Designing a minibinder against an InsJ-like helix-turn-helix protein

The starting design is an 88-residue helical minibinder that lays its first two helices against the target, an insertion element IS150 InsJ-like helix-turn-helix domain-containing protein from Paracoccus salipaludis. All structures and verdicts here come from computation, and no affinity has been measured.

Target sequence: MVIQSRIISSDDLSNPPLKPPLPDSAELRERYETVRSINSFAFGLGLQRADAIKALKNAGIDIYEEIARAWQKGTSVRELSRCHGVGRDTISRWIRRTGRAVPIANSRKRYDEQVVVNVYQETRSCNRAAKAAHVAWRTAKMVLVRHGLWADE

Starting binder sequence: MSENEREMREAERELREFNEEFHRKSREFLRALEAGRVTPELFAEFMRLKNKADDLIEEMEEFPEAERLRETAREVMELLREILRRAR

Predicted structure:
């Protein structure tokens, strides 16, 4: 991590760029290989994480696949999370996007299905159930279908 | 137009606006860092907040109508504004 000493030395910008161009593919790969952290890479380029991931893919580095392969070789989700500056649940989700079977802990659902069910039974509204559980309408509908509460329409 | 379709479009707009504003402020912080106005402690605070914001954006894309995530996004933005004030 060389963030303080190198970056501070270039502090004389009087006219910050409004729309900086992306470096070419070779430079993108080199920058990423220097930091090996998608969070640091994205920050240094001034890009949102999703755009940085796309830029790397266009430059020949598939971040999801790189992380998934490291996981398969024994690097833990926790270590990948620390190295990349990415939450553990996000790392697990990224690995799953590549088709690998990452175990899901029972307590790792991002919402409580029972809230969906209870609010729907009280209000007869999928939208209110979704709002109460902080989920998308489609997710709430899926829960209701699984619990036999949704009429086919 | 169903109520659900209207709410979905509003949620997508809020996510886009949060994404864009976070991006603008992240670039502002990068400029402050390059100008030598950022202590190591402040940099660490910003990077932790950036990690949280990036993960939050992905969660909001998956669950756009979740009010808790939108409330968290507002909190993240307020913390980011405070960090930028300290970087002046």
């Amino acid at each position: 991590m060389v963030i303080q000493s190198r970056i501070i030395s270039s502090d004389d910008l009087s006219n910050p760029p409004l729309k900086p161009p992306l470096p070419d593919s070779a430079e993108l790969r080199e920058r990423y290989e220097t930091v090996r952290s998608i969070n640091s890479f994205a920050f240094g380029l001034g890009l949102q994480r999703a755009d940085a991931i796309k830029a790397l893919k266009n430059a020949g580095i598939d971040i999801y696949e790189e992380i998934a392969r490291a996981w398969q070789k024994g690097t833990s989700v926790r270590e990948l999370s620390r190295c990349h500056g990415v939450g553990r649940d996000t790392i697990s989700r990224w690995i799953r996007r590549t088709g690998r079977a990452v175990p899901i802990a029972n307590s790792r659902k991002r919402y409580d299905e029972q809230v969906v069910v209870n609010v729907y039974q009280e209000t007869r509204s999928c939208n209110r159930a979704a709002k109460a559980a902080h989920v998308a309408w489609r997710t709430a509908k899926m829960v209701l279908v699984r619990h036999g509460l949704w009429a086919d329409e | 137009m169903s109520e659900n379709e209207r709410e979905m479009r509003e949620a997508e707009r809020e996510l886009r606006e949060f994404n864009e504003e976070f991006h603008r402020k992240s670039r502002e912080f990068l400029r402050a860092l390059e100008a030598g106005r950022v202590t190591p402690e402040l940099f660490a605070e910003f990077m932790r907040l950036k990690n949280k914001a990036d993960d939050l954006i992905e969660e909001m894309e998956e669950f756009p109508e979740a009010e808790r995530l939108r409330e968290t996004a507002r909190e993240v933005m307020e913390l980011l504004r405070e960090i930028l004030r300290r970087a002046r």

At one end of the interface, the binder's Phe29, Leu30, Leu33, Phe43, Phe46, Met47 and Lys50 surround the target's own Phe43. Nearby, binder Asn19, His23 and Arg27 meet the target loop from Gly46 to Gln48. Further along the second helix, binder Asp54, Asp55 and Glu58 face a basic patch formed by target Arg49, Arg93 and Arg97. Each candidate is made from the baseline, the best design so far, and compared with it.

1. What happens when R27D, E34F, D54Q and E59N are made together? In the first helix, binder Arg27 rests on target Gly46 and Glu34 on target Leu13. In the second, Asp54 lies against target Arg49 and hydrogen-bonds to it through the binder backbone, while Glu59 has no steady partner. Result: The set is computed to be strongly unfavorable, with no reliable pose, and is dropped. Removing acids near the basic patch may contribute, but the four mutations cannot be separated.

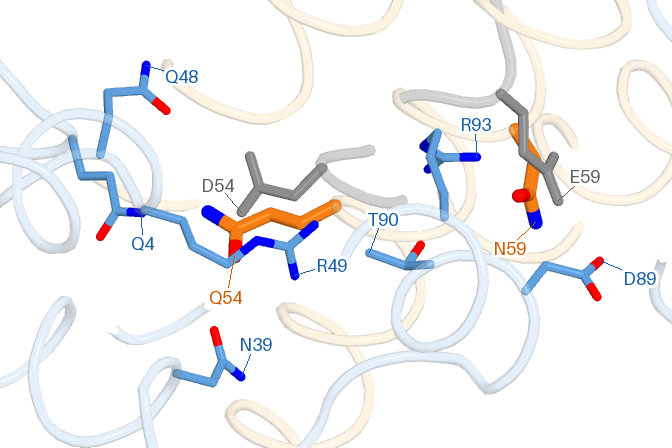
D54Q and E59N near target Arg49, Thr90 and Arg93, with old side chains gray, new ones orange and target residues blue. In every panel, a dashed line is a polar contact in that particular model; the discussion ignores those that don't recur across predictions.

2. How does the binder take M47Y with P64I? Its Met47, in the second helix, packs against target Asn39 and Phe43, and its loop residue Pro64 makes no lasting contact. Result: Predicted affinity is far lower, and the complex cannot be placed with confidence. A rigid tyrosine may not fit where a flexible methionine does, or losing proline may disturb the loop. The baseline stands.

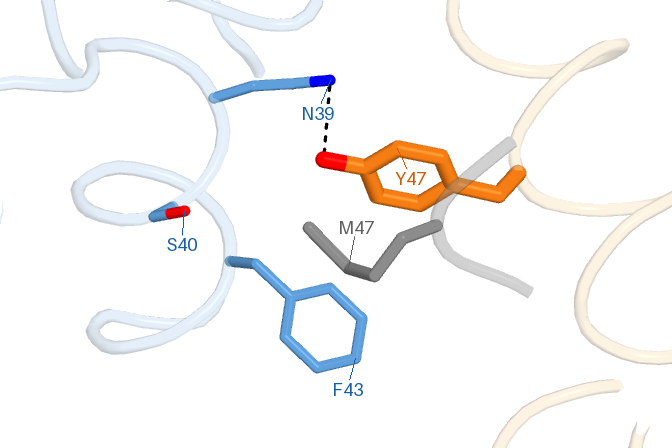
M47Y beside target Asn39, Ser40 and Phe43.

3. What about E7H, F43Y, E58R and E62Q? Binder Glu7, early in the first helix, hydrogen-bonds to target Asn127, and binder Phe43 meets target Phe43. Glu58 forms salt bridges with the target's three patch arginines and both packs against and hydrogen-bonds to its Trp94, while Glu62 only grazes its Arg93. Result: This candidate is predicted to be severely deleterious and is discarded, having no dependable pose. Placing an arginine among arginines is a plausible cause, though it is not tested alone.

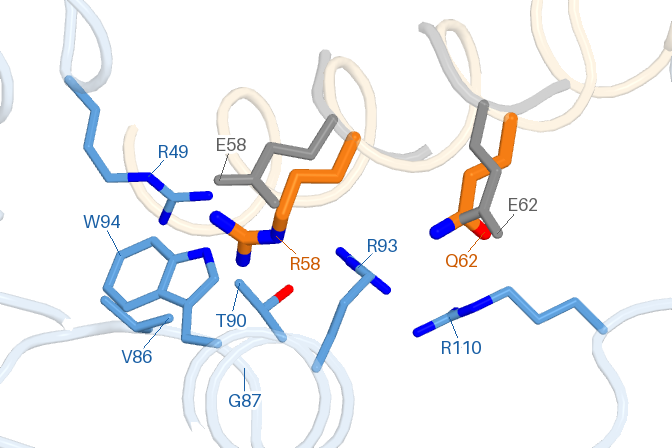
E58R and E62Q, overlaid on the earlier design's pose, with target Arg49, Arg93 and Trp94.

4. Which way do E7Q, F29Y, K50M and E67D move the design? Binder Glu7 bonds to target Asn127, Phe29 and Lys50 both lean on target Phe43, and Lys50 also hydrogen-bonds to target Asn39. Glu67, in the third helix, has no regular partner. Result: Together they are predicted to be very harmful, so the baseline stays. No credible pose emerges. Two mutations alter the pocket around target Phe43, but neither can be singled out.

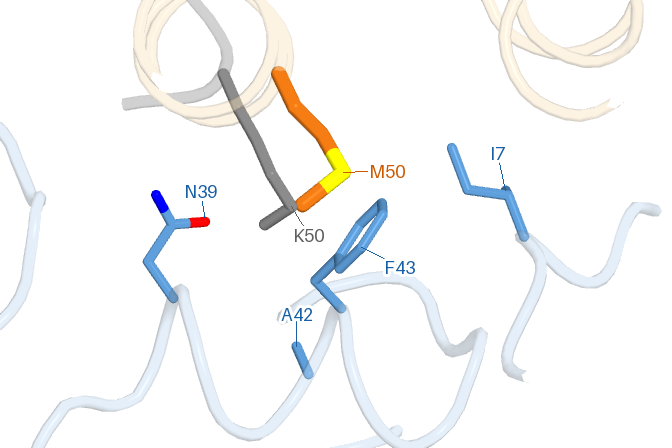
K50M with target Asn39, Ala42 and Phe43.

5. What does M47L do by itself? It trades the binder methionine lying on target Asn39 and Phe43 for another nonpolar residue. Result: Predicted affinity is lower, and methionine is retained. Leu47 keeps no steady contact and the pose shifts, separating binder Phe29 from target Phe43 and binder His23 from target Leu47. The shorter, branched leucine probably cannot follow the surface as methionine does.

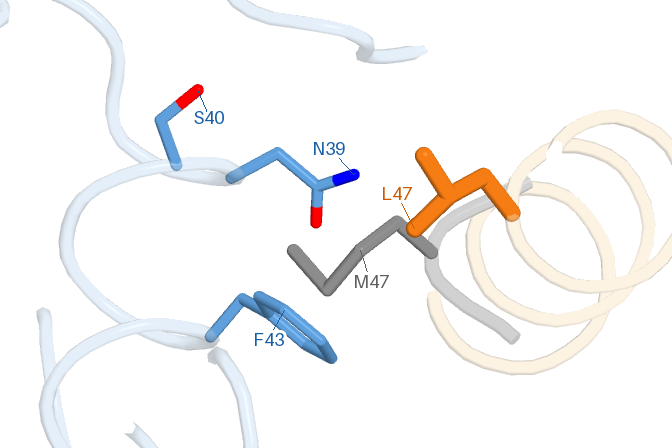
M47L near target Asn39, Ser40 and Phe43.

6. And N19K alone? Binder Asn19, in the first helix, makes a backbone hydrogen bond to target Gln48. Result: The mutation is predicted to be beneficial and enters the baseline. Lys19 only brushes target Gln48, so the contacts do not explain the gain. Lysine does suit a helix better than asparagine, which might matter here.

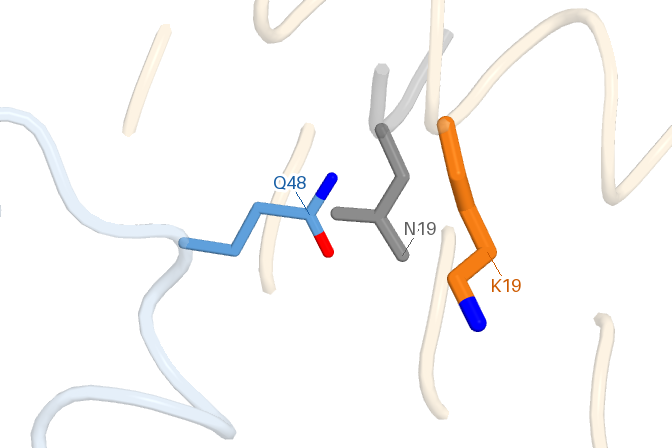
N19K next to target Gln48.

7. How do N4D and N51D fare as a pair? Binder Asn4, at the start of the first helix, has no steady contact. Asn51, in the second, sits on target Gly85 and hydrogen-bonds to its backbone. Result: The pair is computed to be highly unfavorable and is left behind. Asp4 remains unengaged, while Asp51 forms a salt bridge with target Arg49, packs against Gly85 and Val86 and bonds to the Gly87 backbone. However, the pose shifts: binder His23 leaves target Leu47 and Gln48, and binder Glu58 stops packing on target Trp94. Those losses may outweigh the local gains.

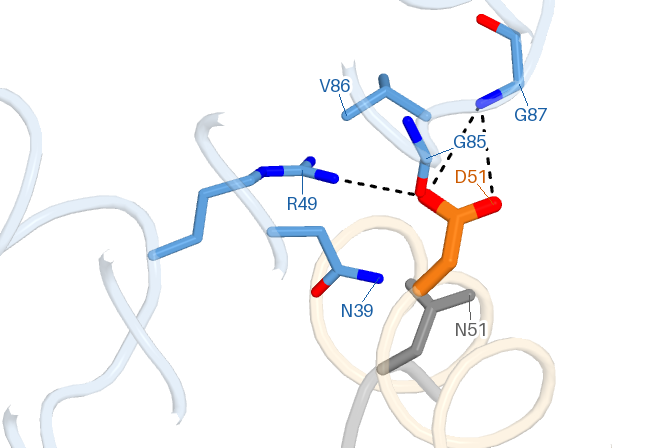
N51D with target Arg49, Gly85, Val86 and Gly87.

8. What follows from F29A with E58L? Binder Phe29 helps enclose target Phe43, and Glu58 engages the target's arginine patch and Trp94. Result: Predicted affinity falls steeply, no trustworthy pose is found, and neither mutation is kept. Alanine takes away a ring and leucine cannot form salt bridges, so either could be responsible.

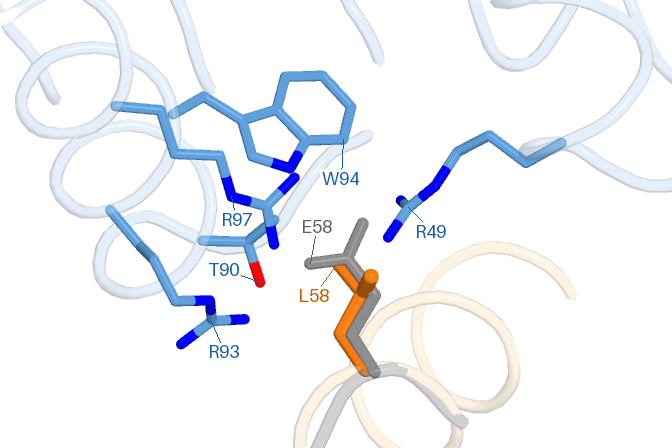
E58L, superimposed on the earlier design's pose, among target Arg49, Arg93, Trp94 and Arg97.

9. What does N51D do with Asn4 left in place? Again the binder asparagine that contacts target Gly85 becomes an acid. Result: On this baseline it is predicted to be very harmful, and it is set aside. With no convincing pose, the cause is unclear, but N4D is evidently not needed for a large drop.

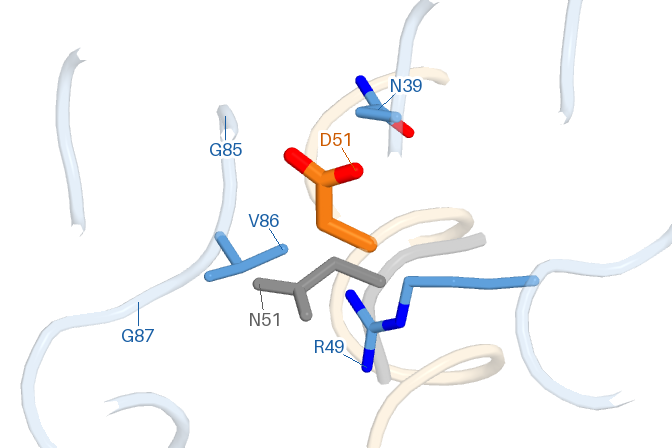
N51D near target Asn39, Arg49 and Gly85.

10. Where do D54A and E65D lead? Binder Asp54 packs against target Arg49 and bonds to it through the binder backbone, and Glu65, in a loop, has no consistent partner. Result: The combination is predicted to be strongly deleterious and is not adopted. Ala54 keeps both contacts, and Asp65 skims target Ala136 and Trp137. The pose moves, adding polar contacts that include a salt bridge from binder Glu62 to target Arg97, but parting binder His23 from target Leu47. The missing charge beside target Arg49 may matter, although D54A is not isolated.

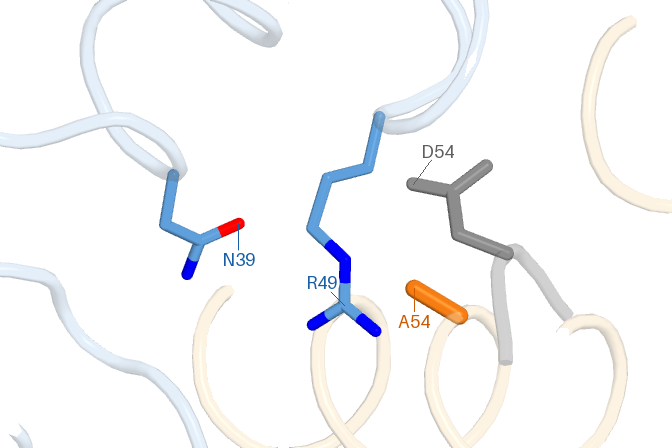
D54A beside target Asn39 and Arg49.

11. How about L30E with K50I? Binder Leu30 and Lys50 flank target Phe43 from different helices, and Lys50 also bonds to target Asn39. Result: These are computed to be very unfavorable, leaving the binder without a settled pose and the baseline unchanged. Burying a glutamate against a phenyl ring would be costly, but the isoleucine could share the blame.

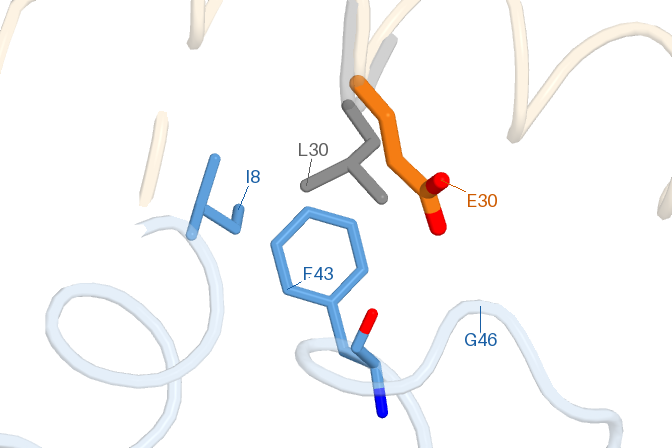
L30E, laid onto the earlier design's pose, with target Ile8, Phe43 and Gly46.

12. What is the effect of E59I and F63Y? In the current baseline, binder Glu59 just reaches target Arg138, and Phe63, in the loop after the second helix, lies against target Trp137, Arg138 and Lys141. Result: The pair is predicted to be neutral and is not carried forward. Ile59 grazes target Arg93, Tyr63 has no steady contact, and binder Met47 gains a backbone hydrogen bond to target Asn39. The packing at position 63 therefore seems dispensable.

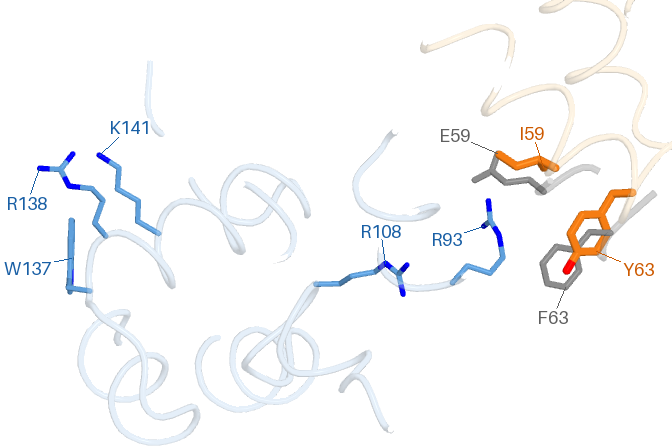
E59I and F63Y with target Arg93, Trp137, Arg138 and Lys141.

13. What happens when H23Y accompanies N51D? Binder His23, in the first helix, rests on target Leu47 and Gln48, and Asn51 contacts target Gly85. Result: Predicted affinity is higher, and both mutations join the baseline. Tyr23 keeps the histidine's partners, while Asp51 pairs with target Arg49, packs on Val86 and bonds to the Gly87 backbone. Binder Arg27 now rests on target Gly46 and Lys50 on target Ala42, although binder Asp54, Asp55 and Glu58 each lose a hydrogen bond. Only H23Y distinguishes this candidate from candidate 9, so tyrosine makes the difference when Asp51 is present. Its larger ring may hold the target loop that histidine loses in candidate 7.

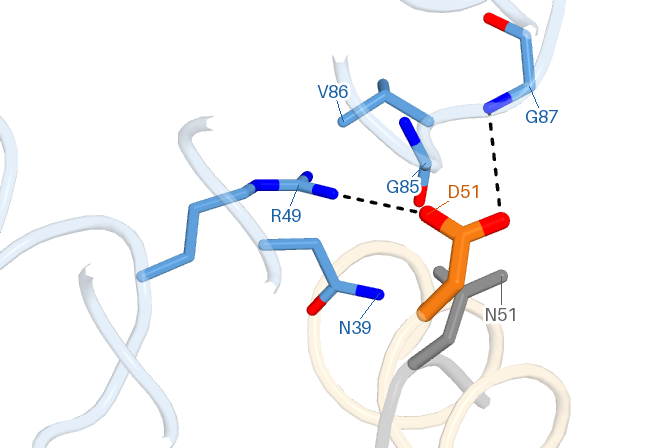
N51D among target Arg49, Gly85, Val86 and Gly87.

14. How does the new baseline respond to D54N and F63E? Binder Asp54 now hydrogen-bonds to the backbone of target Arg49 as well as packing on it, and Phe63 lies on target Trp137 and Arg138. Result: Predicted affinity is much lower, with no reliable pose, and the pair is dropped. This candidate alone cannot show which mutation is responsible.

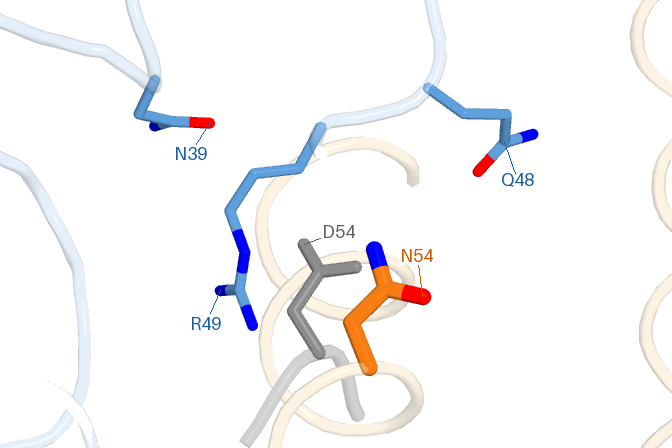
D54N with target Asn39, Gln48 and Arg49.

15. What if D54N comes with E65Y instead? Binder Asp54 has the same hold on target Arg49, and the loop residue Glu65 makes a backbone hydrogen bond to target Asn127. Result: This pairing is also predicted to be severely deleterious and is not kept. The pose is again uncertain, and suspicion falls on the shared mutation.

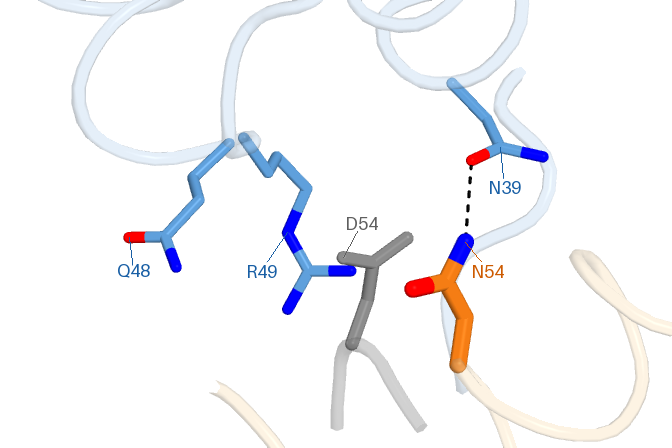
D54N near target Gln48 and Arg49.

16. And D54N with nothing else? The binder acid against target Arg49 becomes an amide of almost the same size. Result: It is computed to be strongly unfavorable, with no dependable pose, so Asp54 stays. This mutation is enough to account for the previous two outcomes. The carboxylate probably matters, both as a hydrogen-bond acceptor and as a charge near arginine, which also fits the glutamine and alanine candidates.

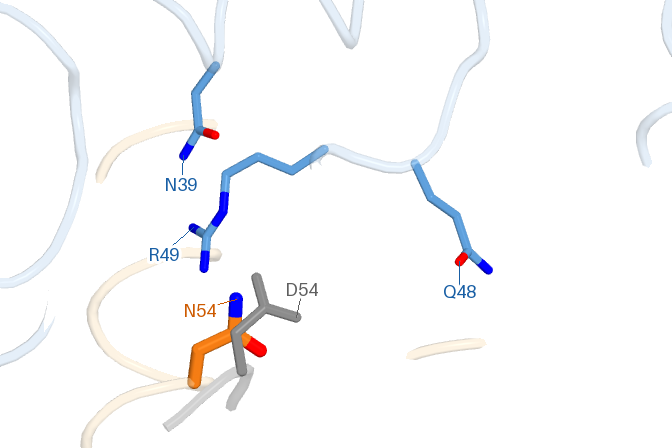
D54N alongside target Asn39 and Arg49.

17. What do L33Y, E34Q, K50F and F63E do together? Binder Leu33 touches target Phe43, and Glu34 now has no steady partner. Lys50 bonds to target Asn39 and packs on Ala42 and Phe43, while binder Phe63 rests on target Trp137 and Arg138. Result: The set is predicted to be helpful and becomes the baseline. Tyr33 stays on target Phe43, Phe50 covers target Asn39, Ala42 and Phe43, Gln34 is unengaged, and Glu63 barely reaches target Arg138. As the pose shifts, binder Asp51 exchanges target Val86 and Gly87 for a hydrogen bond to Asn39, and binder Glu62 pairs with target Arg97. Added aromatic packing is a plausible reason, but no single mutation can take the credit.

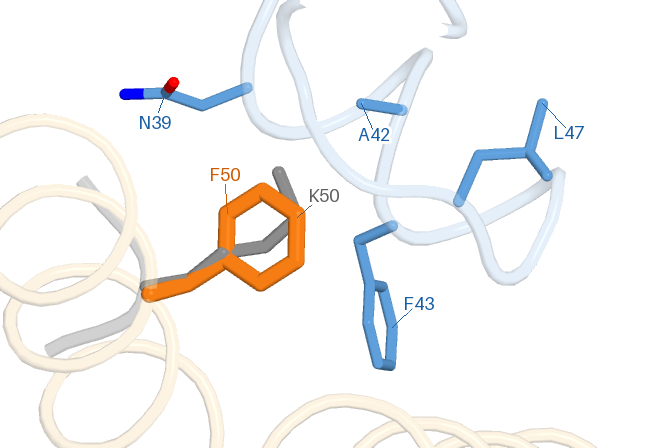
K50F with target Asn39, Ala42, Phe43 and Leu47, the old binder laid onto the new pose.

Candidate 17 is the best design overall. It carries N19K, H23Y, L33Y, E34Q, K50F, N51D and F63E, has a confidently modelled interface, and is predicted to bind far better than the start.

Final binder sequence: MSENEREMREAERELREFKEEFYRKSREFLRAYQAGRVTPELFAEFMRLFDKADDLIEEMEEEPEAERLRETAREVMELLREILRRAR

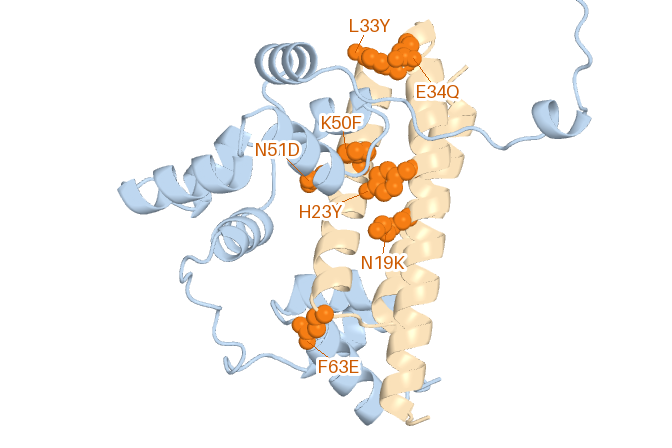
The final complex, with the target pale blue, the binder pale orange and side chains that differ from the start as orange spheres.

What does this target want from a binder? The predictions favor a nonpolar, largely aromatic pocket around target Phe43, built from binder Phe29, Leu30, Tyr33, Phe43, Phe46, Met47 and Phe50. Position 47 does better with methionine than leucine. At the target loop from Gly46 to Gln48, the best design uses binder Tyr23 and Arg27, with lysine favored at nearby position 19.

Opposite target Arg49, Arg93 and Arg97, the predictions favor acids: binder Asp51, Asp54, Asp55, Glu58, Glu59 and Glu62. The evidence is clearest for Asp54, whereas Glu59 appears replaceable and Asp51 is favored only in designs that also have Tyr23. The third helix adds edge contacts, from binder Arg68 to target Trp137 and from binder Thr72 to target Asn127.

The predictions argue against neutralizing Asp54 or introducing Asp51 while His23 remains. More tentatively, since these changes come only in combinations, they discourage removing the acid at position 58, shrinking Phe29 or putting a charge at position 30.